A minibinder for the SIS domain of glutamine--fructose-6-phosphate aminotransferase

Our target was a sugar isomerase (SIS) domain from the glutamine--fructose-6-phosphate aminotransferase of Campylobacter jejuni subsp. jejuni serotype O:2. The site was a largely hydrophobic, helical surface, with a strand, loops and several charged side chains also contributing.

Here is the target sequence: VFDELNNEDLSQVDEITLCACGTSYHAAMASAYLFERIAKVKAKVEIASEFRYREAIIKKDSLFIVISQSGETADTLEALKIAKEQGAKTFAICNVDNSNIVRLAHLSLLTRAGIEKGVASTKAFATQVLTLWMLAIFMAQKRNL

And here is the starting binder, 63 residues long: NNSAKRMVRLFILAAREVKKEFSPEMAKFIIEHGRESLEEQLKEKGASGLIEELRRKTKEVLN

The predicted pose of the binder on its target:
């Protein structure tokens, strides 16, 4: 998927919104500052349910990243729809292919965290953090930083 | 392939940042699970030849 990112003009992105629920929200919170520090792009984190409820406004052509293990989280899917309707560039970080979130986003990256047993969010958290940090570094490289 | 090589490079750079920012135990957890995920992605891309290099460089980061 990072090859597909080469075809996107990420050098002009001036704002990033990371949007998720649950454990994925915590991965976003752990990662948002890296986008500002390394890629020099303002980044904020939104809880998907609050984003929907607030009827939030998203800048056209900003980058909207949803993070979901299943790709079927209802609040996250609705937040993605709202951002896409407002003209954001949408990117999904997701463990499961062919989910509704993956199908709707402009681009997706599958984390392939492996099969989890029981309360399995810890592997998803680890891979989501790593993926977000790889993306931040990729963006820094595209911006010559 | 160039895409797979880029992913490995990005992973190692990200792992170095993770090691700086997290406790040793959490950094190891994040990096090891991330490496496992990347290995699966490399296999899917037909780039299994990069797995040995990925494992070696990951070990260097964690040491």

Two binder helices met the site. The first lay against target W133, M134, I137 and F138, while the second ran past target A126 and L130 toward R112. No binding measurements enter this story, and every structure and outcome was computed. Each variant was made from the current lead, the best design up to that point, and compared with it.

1. We began with L to I at position 10, in the first helix, where leucine touched target F2, M134, I137 and F138. The isoleucine form was predicted to grip the target more tightly, and it became the current lead. It traded target F2 for Q141 and kept the other partners. Branching nearer the backbone may have suited this hydrophobic patch better.

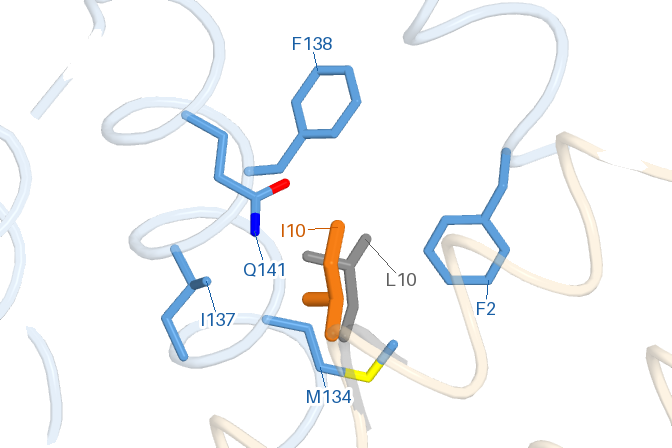
L to I at position 10, with the old side chain gray, the new one orange, and target F2, M134, I137, F138 and Q141 blue. Throughout, dashed lines are the polar contacts of just the one model drawn; the discussion ignores those that don't recur across predictions.

2. Next came M to L at position 7, a turn earlier, where methionine rested against target F2. Predicted binding worsened, and methionine stayed. Leucine still reached target F2 and added M134, so the contacts alone did not explain the loss.

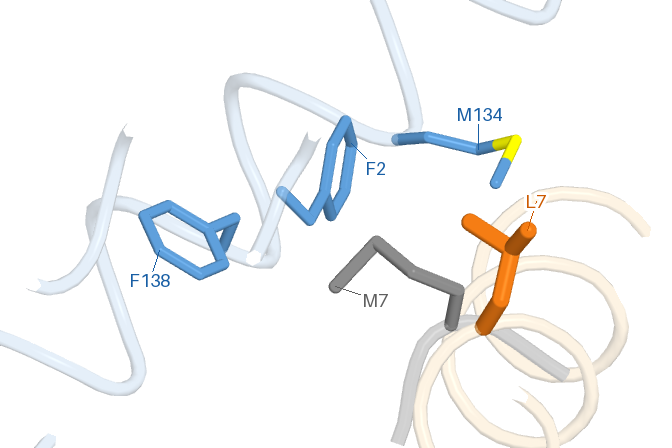
M to L at position 7, near target F2, M134 and F138.

3. This variant paired I to L at position 10 with S to A at position 37. Isoleucine sat in the patch around target I137, while serine, in the second helix, touched target T127 and hydrogen-bonded to the T111 backbone. In the model, the pair rendered the binder less sticky, and neither change was kept. Leucine resumed its original contacts, and alanine only grazed the target. Undoing the earlier gain and losing a hydrogen bond could both have contributed.

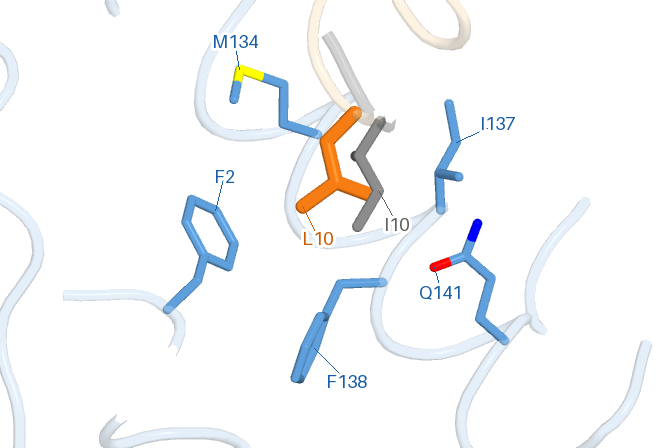
I to L at position 10, among target F2, M134, I137, F138 and Q141.

4. Then came F to L at position 11 and I to M at position 30, one in each helix. Phenylalanine had covered target L130 and M134, and isoleucine target A126, V129 and L130. The computed verdict was strongly unfavorable, and the current lead stood. Leucine retained only target M134, and methionine only A126. Thinner hydrophobic cover around target L130 was a likely cause, though the blame could not be divided.

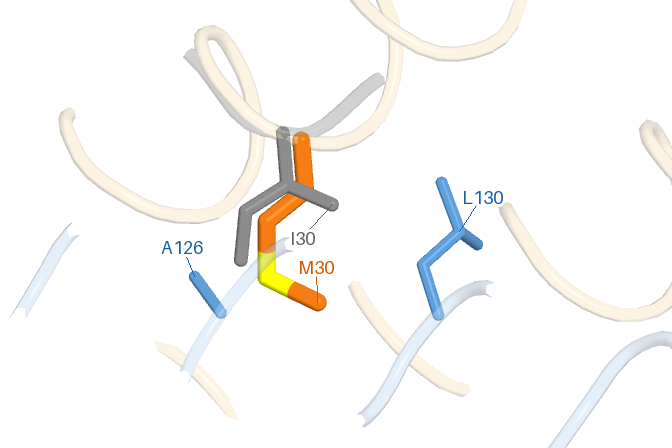
I to M at position 30, by target A126 and L130, with the old binder laid onto the new pose.

5. In the first helix, R to M at position 6 replaced an arginine that hydrogen-bonded to target N6 and Q141, touched F138 and lay near the positive K142. This form was predicted to grip about as tightly, so arginine remained. Methionine lay against target F2 and F138. Nonpolar contact and relief from charge repulsion may have offset the lost hydrogen bonds.

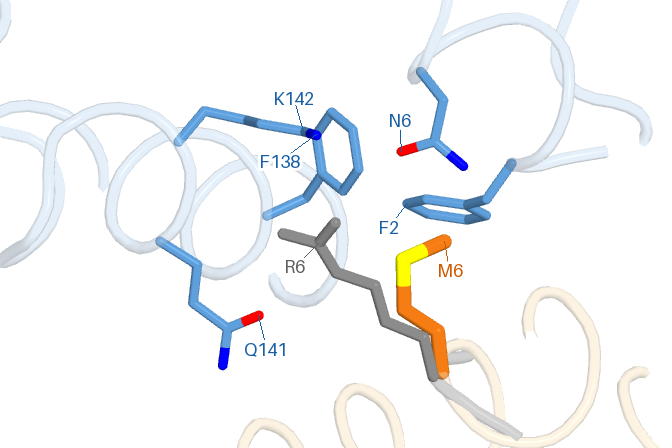
R to M at position 6, with target F2, N6, F138, Q141 and K142.

6. With A to L at position 14, we moved to a first-helix methyl group tucked against target W133 and M134. Predicted binding worsened sharply, and the change was dropped. The variant could not be placed reliably on the target. Presumably the helices approached too closely here to admit a leucine.

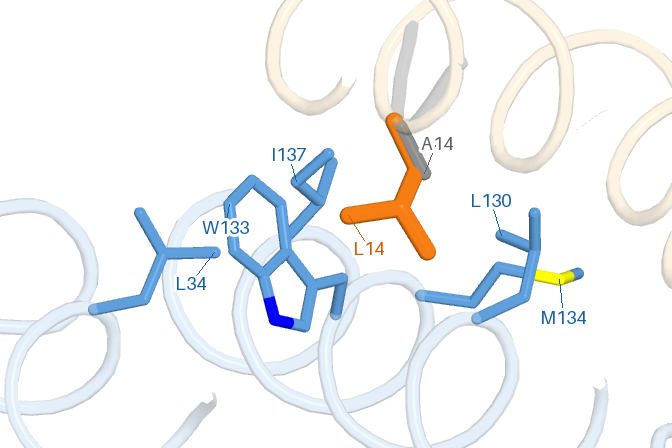
A to L at position 14, laid onto the earlier design's pose, with target L34, L130, W133, M134 and I137.

7. Now S to A at position 37 appeared alone, replacing the serine that met target T127 and the T111 backbone. It rendered the modelled binder less sticky, and serine stayed. Alanine merely brushed target T111, R112 and T127. This isolated a cost at position 37, most likely from losing the hydroxyl and its hydrogen bond.

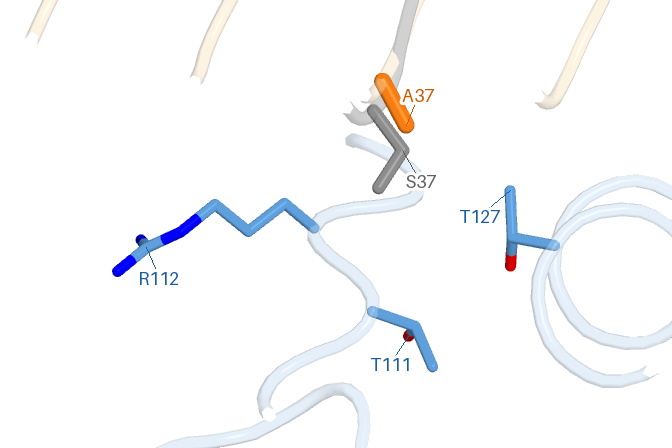
S to A at position 37, beside target T111, R112 and T127.

8. Here R to Q at position 6 came with Q to N at position 41. Arginine had engaged target N6, F138 and Q141, and the second-helix glutamine had leaned on target R112. The call on predicted binding was favorable, and both changes entered the current lead. The new glutamine kept the hydrogen bond to target N6 without putting a positive charge near K142. The shorter asparagine hydrogen-bonded to target R112 and the L110 backbone, although binder E44 lost its salt bridge to R112. Either change, or both, could have supplied the gain.

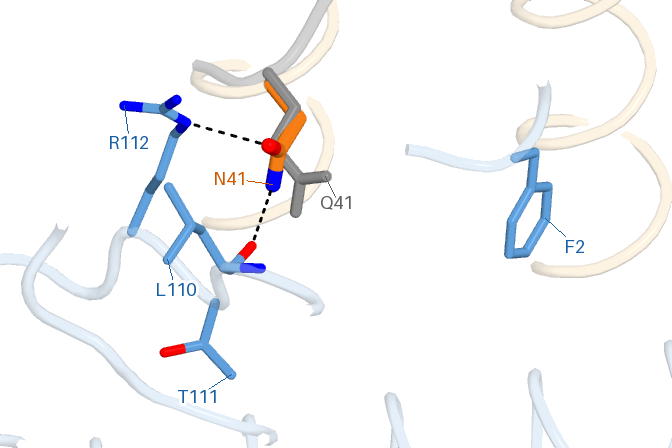
Q to N at position 41, with target F2, L110, T111 and R112.

9. The next pair was V to F at position 18 and H to L at position 33. Valine met target W133 from the first helix, and histidine met target K123 and A126 from the second. This form was predicted to grip far less tightly and was set aside. No dependable bound arrangement emerged. A phenyl ring may have crowded target W133, but leucine's share was unknown.

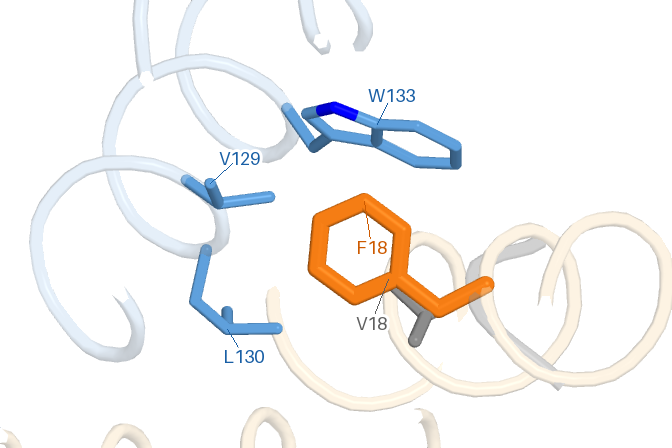
V to F at position 18, laid onto the earlier design's pose, with target V129, L130 and W133.

10. Another variant joined M to R at position 7, which touched target F2, with I to F at position 30, which touched target A126, V129 and L130. Computed binding worsened greatly, and neither was adopted. Arginine made only glancing contacts, while phenylalanine gained target F125 and lost L130. A charge in hydrophobic surroundings may have hurt, as may the loss of L130 contact, seen earlier with methionine at position 30.

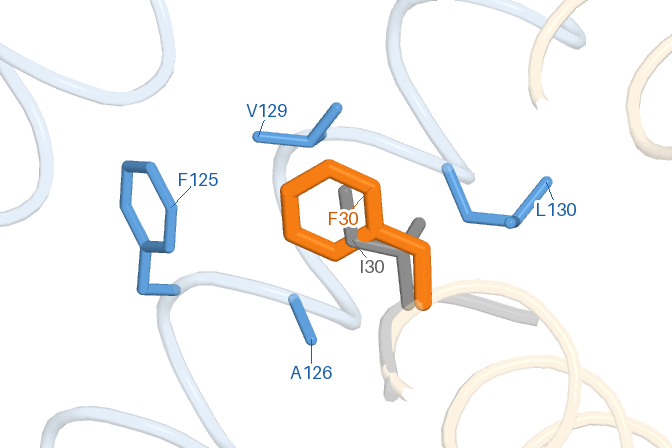
I to F at position 30, against target F125, A126, V129 and L130.

11. We returned to the histidine beside target K123 and A126 with H to N at position 33. In the prediction, this left the binder about as sticky as before, and the current lead kept histidine. Asparagine reached the same partners, suggesting that the ring itself was dispensable.

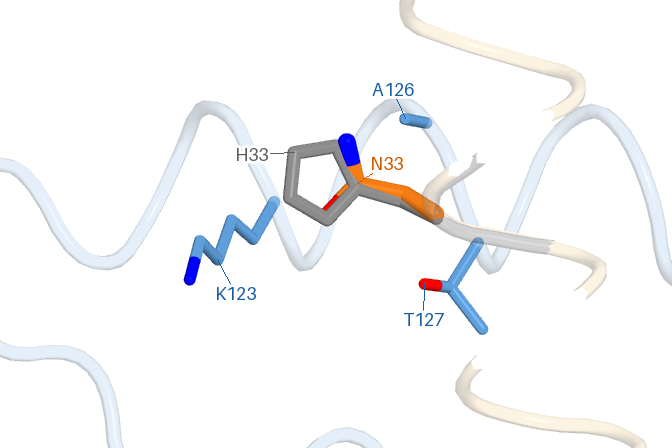
H to N at position 33, near target K123, A126 and T127.

12. At the end of the first helix, E to L at position 21 replaced a glutamate that touched target W133 and formed a salt bridge with R37. The predicted effect was highly unfavorable, so glutamate stayed. Leucine contacted target Y33 and W133 but could not pair with the arginine. Hydrophobic contact was apparently a poor substitute for that charge pair.

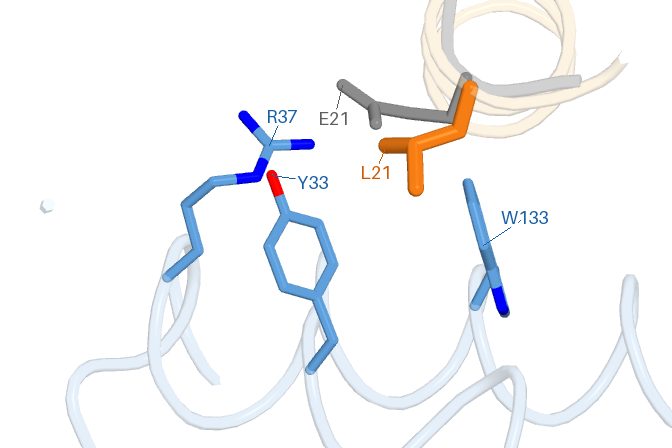
E to L at position 21, with target Y33, R37 and W133.

13. Then V to E at position 18, next to target W133, was combined with E to K at position 44, next to target R112. This form was expected to grip much less tightly and was discarded. Its placement was too uncertain to read contacts from. Burying a carboxylate against tryptophan could have been costly, and so could bringing lysine near arginine.

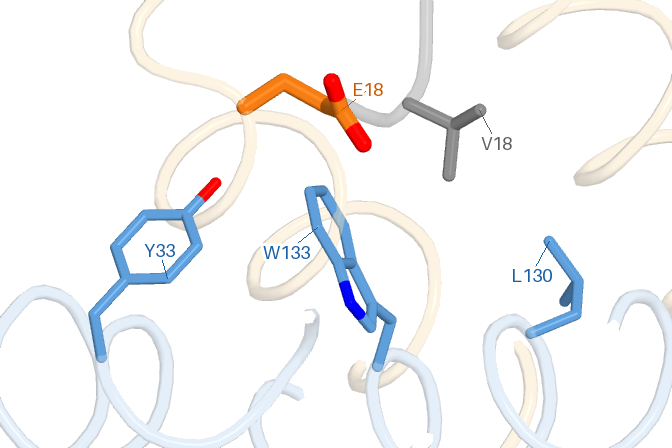
V to E at position 18, laid onto the earlier design's pose, with target Y33, L130 and W133.

14. This variant carried M to P at position 7 and F to M at position 29. Methionine had touched target F2, and the second-helix phenylalanine target T122 and A126. Predicted binding improved, making this the current lead. Proline met target V1 and F2, and the new methionine kept T122. Binder N41 also reached target V1, while binder S3 lost its hydrogen bond to target D3. Proline often disrupts helices, but near the start of this one its compact ring may have fitted the target's first residues. Neither change was tested alone.

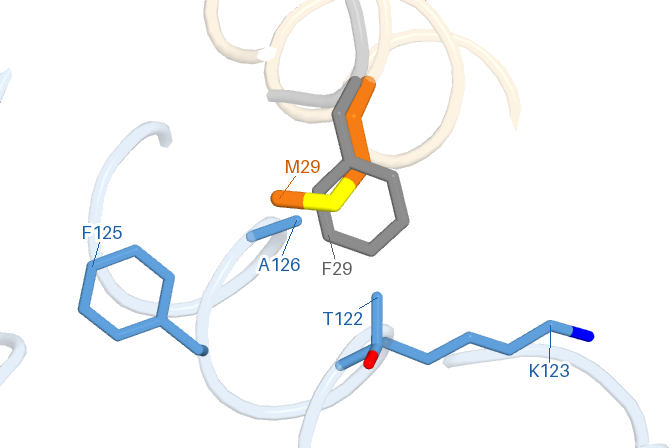
F to M at position 29, by target T122, K123, F125 and A126.

15. Next were Q to R at position 6 and N to H at position 41. Glutamine had engaged target N6 and F138, and asparagine target V1, L110 and R112. Together the changes rendered the modelled binder less sticky, and both were dropped. Histidine preserved asparagine's hydrogen bonds, while arginine kept the bond to target N6 but left F138 and approached K142. Binder S37 lost contact with target T127, and binder E40 with target R112. Charge repulsion or a shift around the bulkier histidine might have been responsible.

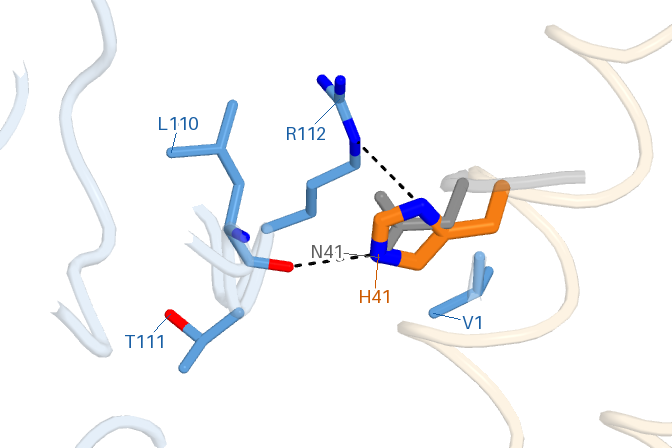
N to H at position 41, with target V1, L110, T111 and R112.

16. Again Q to R at position 6 replaced the partner of target N6 and F138, now alongside S to N at position 37, the partner of target T111 and T127. The computed call was strongly unfavorable, leaving the current lead in place. Arginine touched only target F138, asparagine made no hydrogen bond to T111, and binder P7 came away from target V1 and F2. As with alanine, losing serine's bond probably mattered, though arginine may have added to the cost.

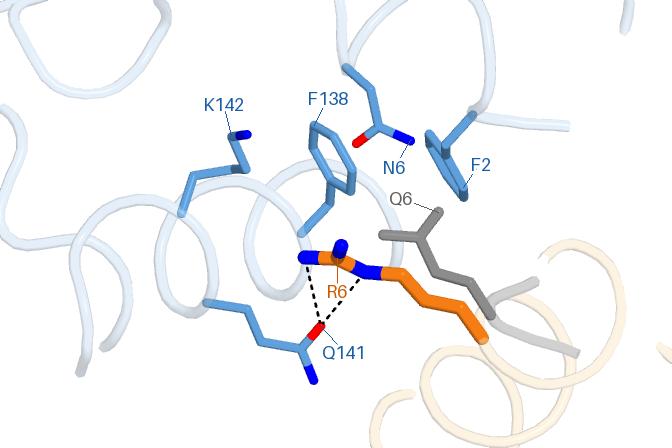
Q to R at position 6, near target F2, N6, F138, Q141 and K142.

17. Here P to N at position 7, against target V1 and F2, accompanied E to D at position 44, against target R112. This form was predicted to grip far less tightly and was not kept. Asparagine scarcely reached the target, and binder I10 lost contact with target F2. Aspartate formed a salt bridge with target R112, as did binder K45 with target D3. Those charge pairs seemingly could not make up for looser packing around F2.

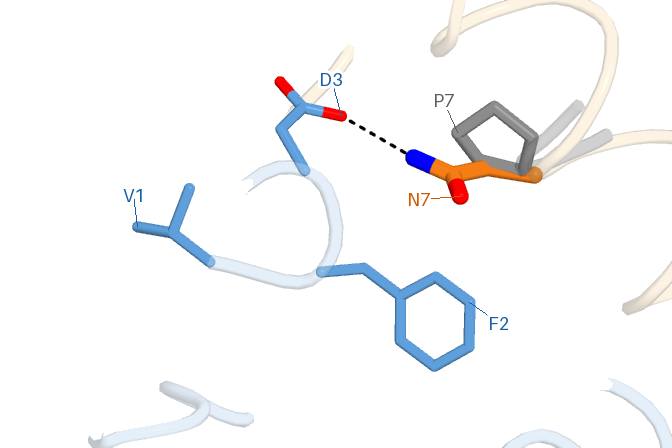
P to N at position 7, beside target V1, F2 and D3.

18. In the first helix, I to M at position 10 came with E to M at position 17. In the current lead, isoleucine touched target F2, M134, I137, F138 and Q141, and glutamate touched target I38 and W133. Predicted binding worsened severely, and both stayed as they were. Binder M10 held only target M134 and F138, whereas M17 added target L34 and I137. Losing isoleucine's broad fit was a plausible cause, but the two effects were not separated.

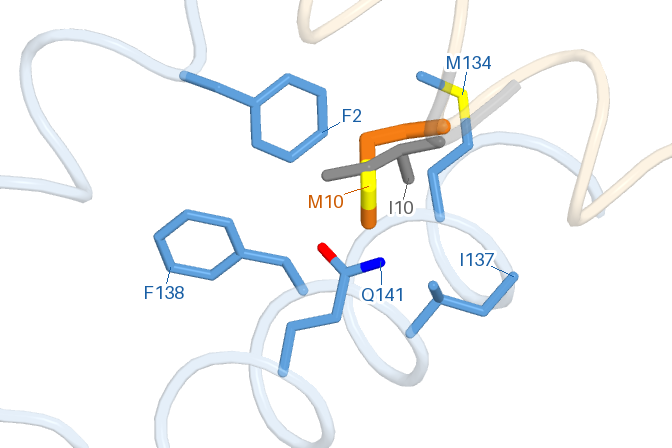
I to M at position 10, among target F2, M134, I137, F138 and Q141.

The best design overall was variant 14, which differed from the start by Q6, P7, I10, M29 and N41. It was predicted to bind far better than the starting binder, and its interface was modelled with confidence.

Here is its sequence: NNSAKQPVRIFILAAREVKKEFSPEMAKMIIEHGRESLEENLKEKGASGLIEELRRKTKEVLN

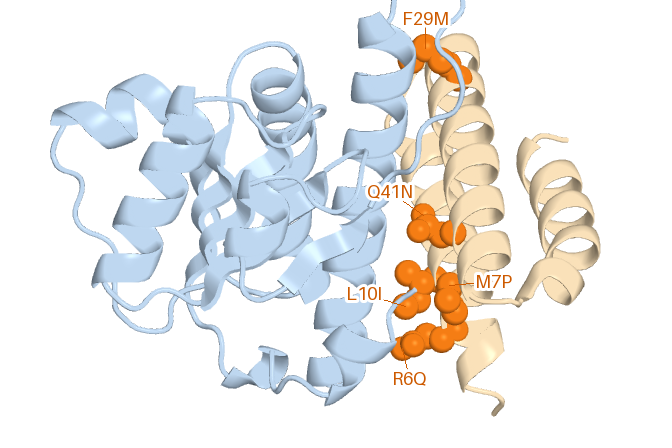
The whole final complex, with the target pale blue, the binder pale orange, and side chains that differ from the start as orange spheres.

So what did this target want? The predictions favored a closely fitted hydrophobic center: binder I10 against target M134, I137 and F138, binder F11 and I30 over target L130, and the small binder residues A14 and V18 beside target W133. Leucine at position 14 was very costly by itself, while the evidence for positions 11, 18 and 30 came from paired changes.

Around that center, the predictions favored specific polar partners, most clearly binder E21 for target R37 and binder S37 for the target T111 backbone. They also favored neutral amides at positions 6 and 41, and proline at 7 with methionine at 29, each supported as a pair. Position 33 accepted histidine or asparagine.

The things to avoid, by these predictions, were extra bulk beside target W133, loss of the polar anchors at positions 21 and 37, and probably new charges on hydrophobic patches. Added contacts or salt bridges elsewhere did not rescue variants that gave up this fit.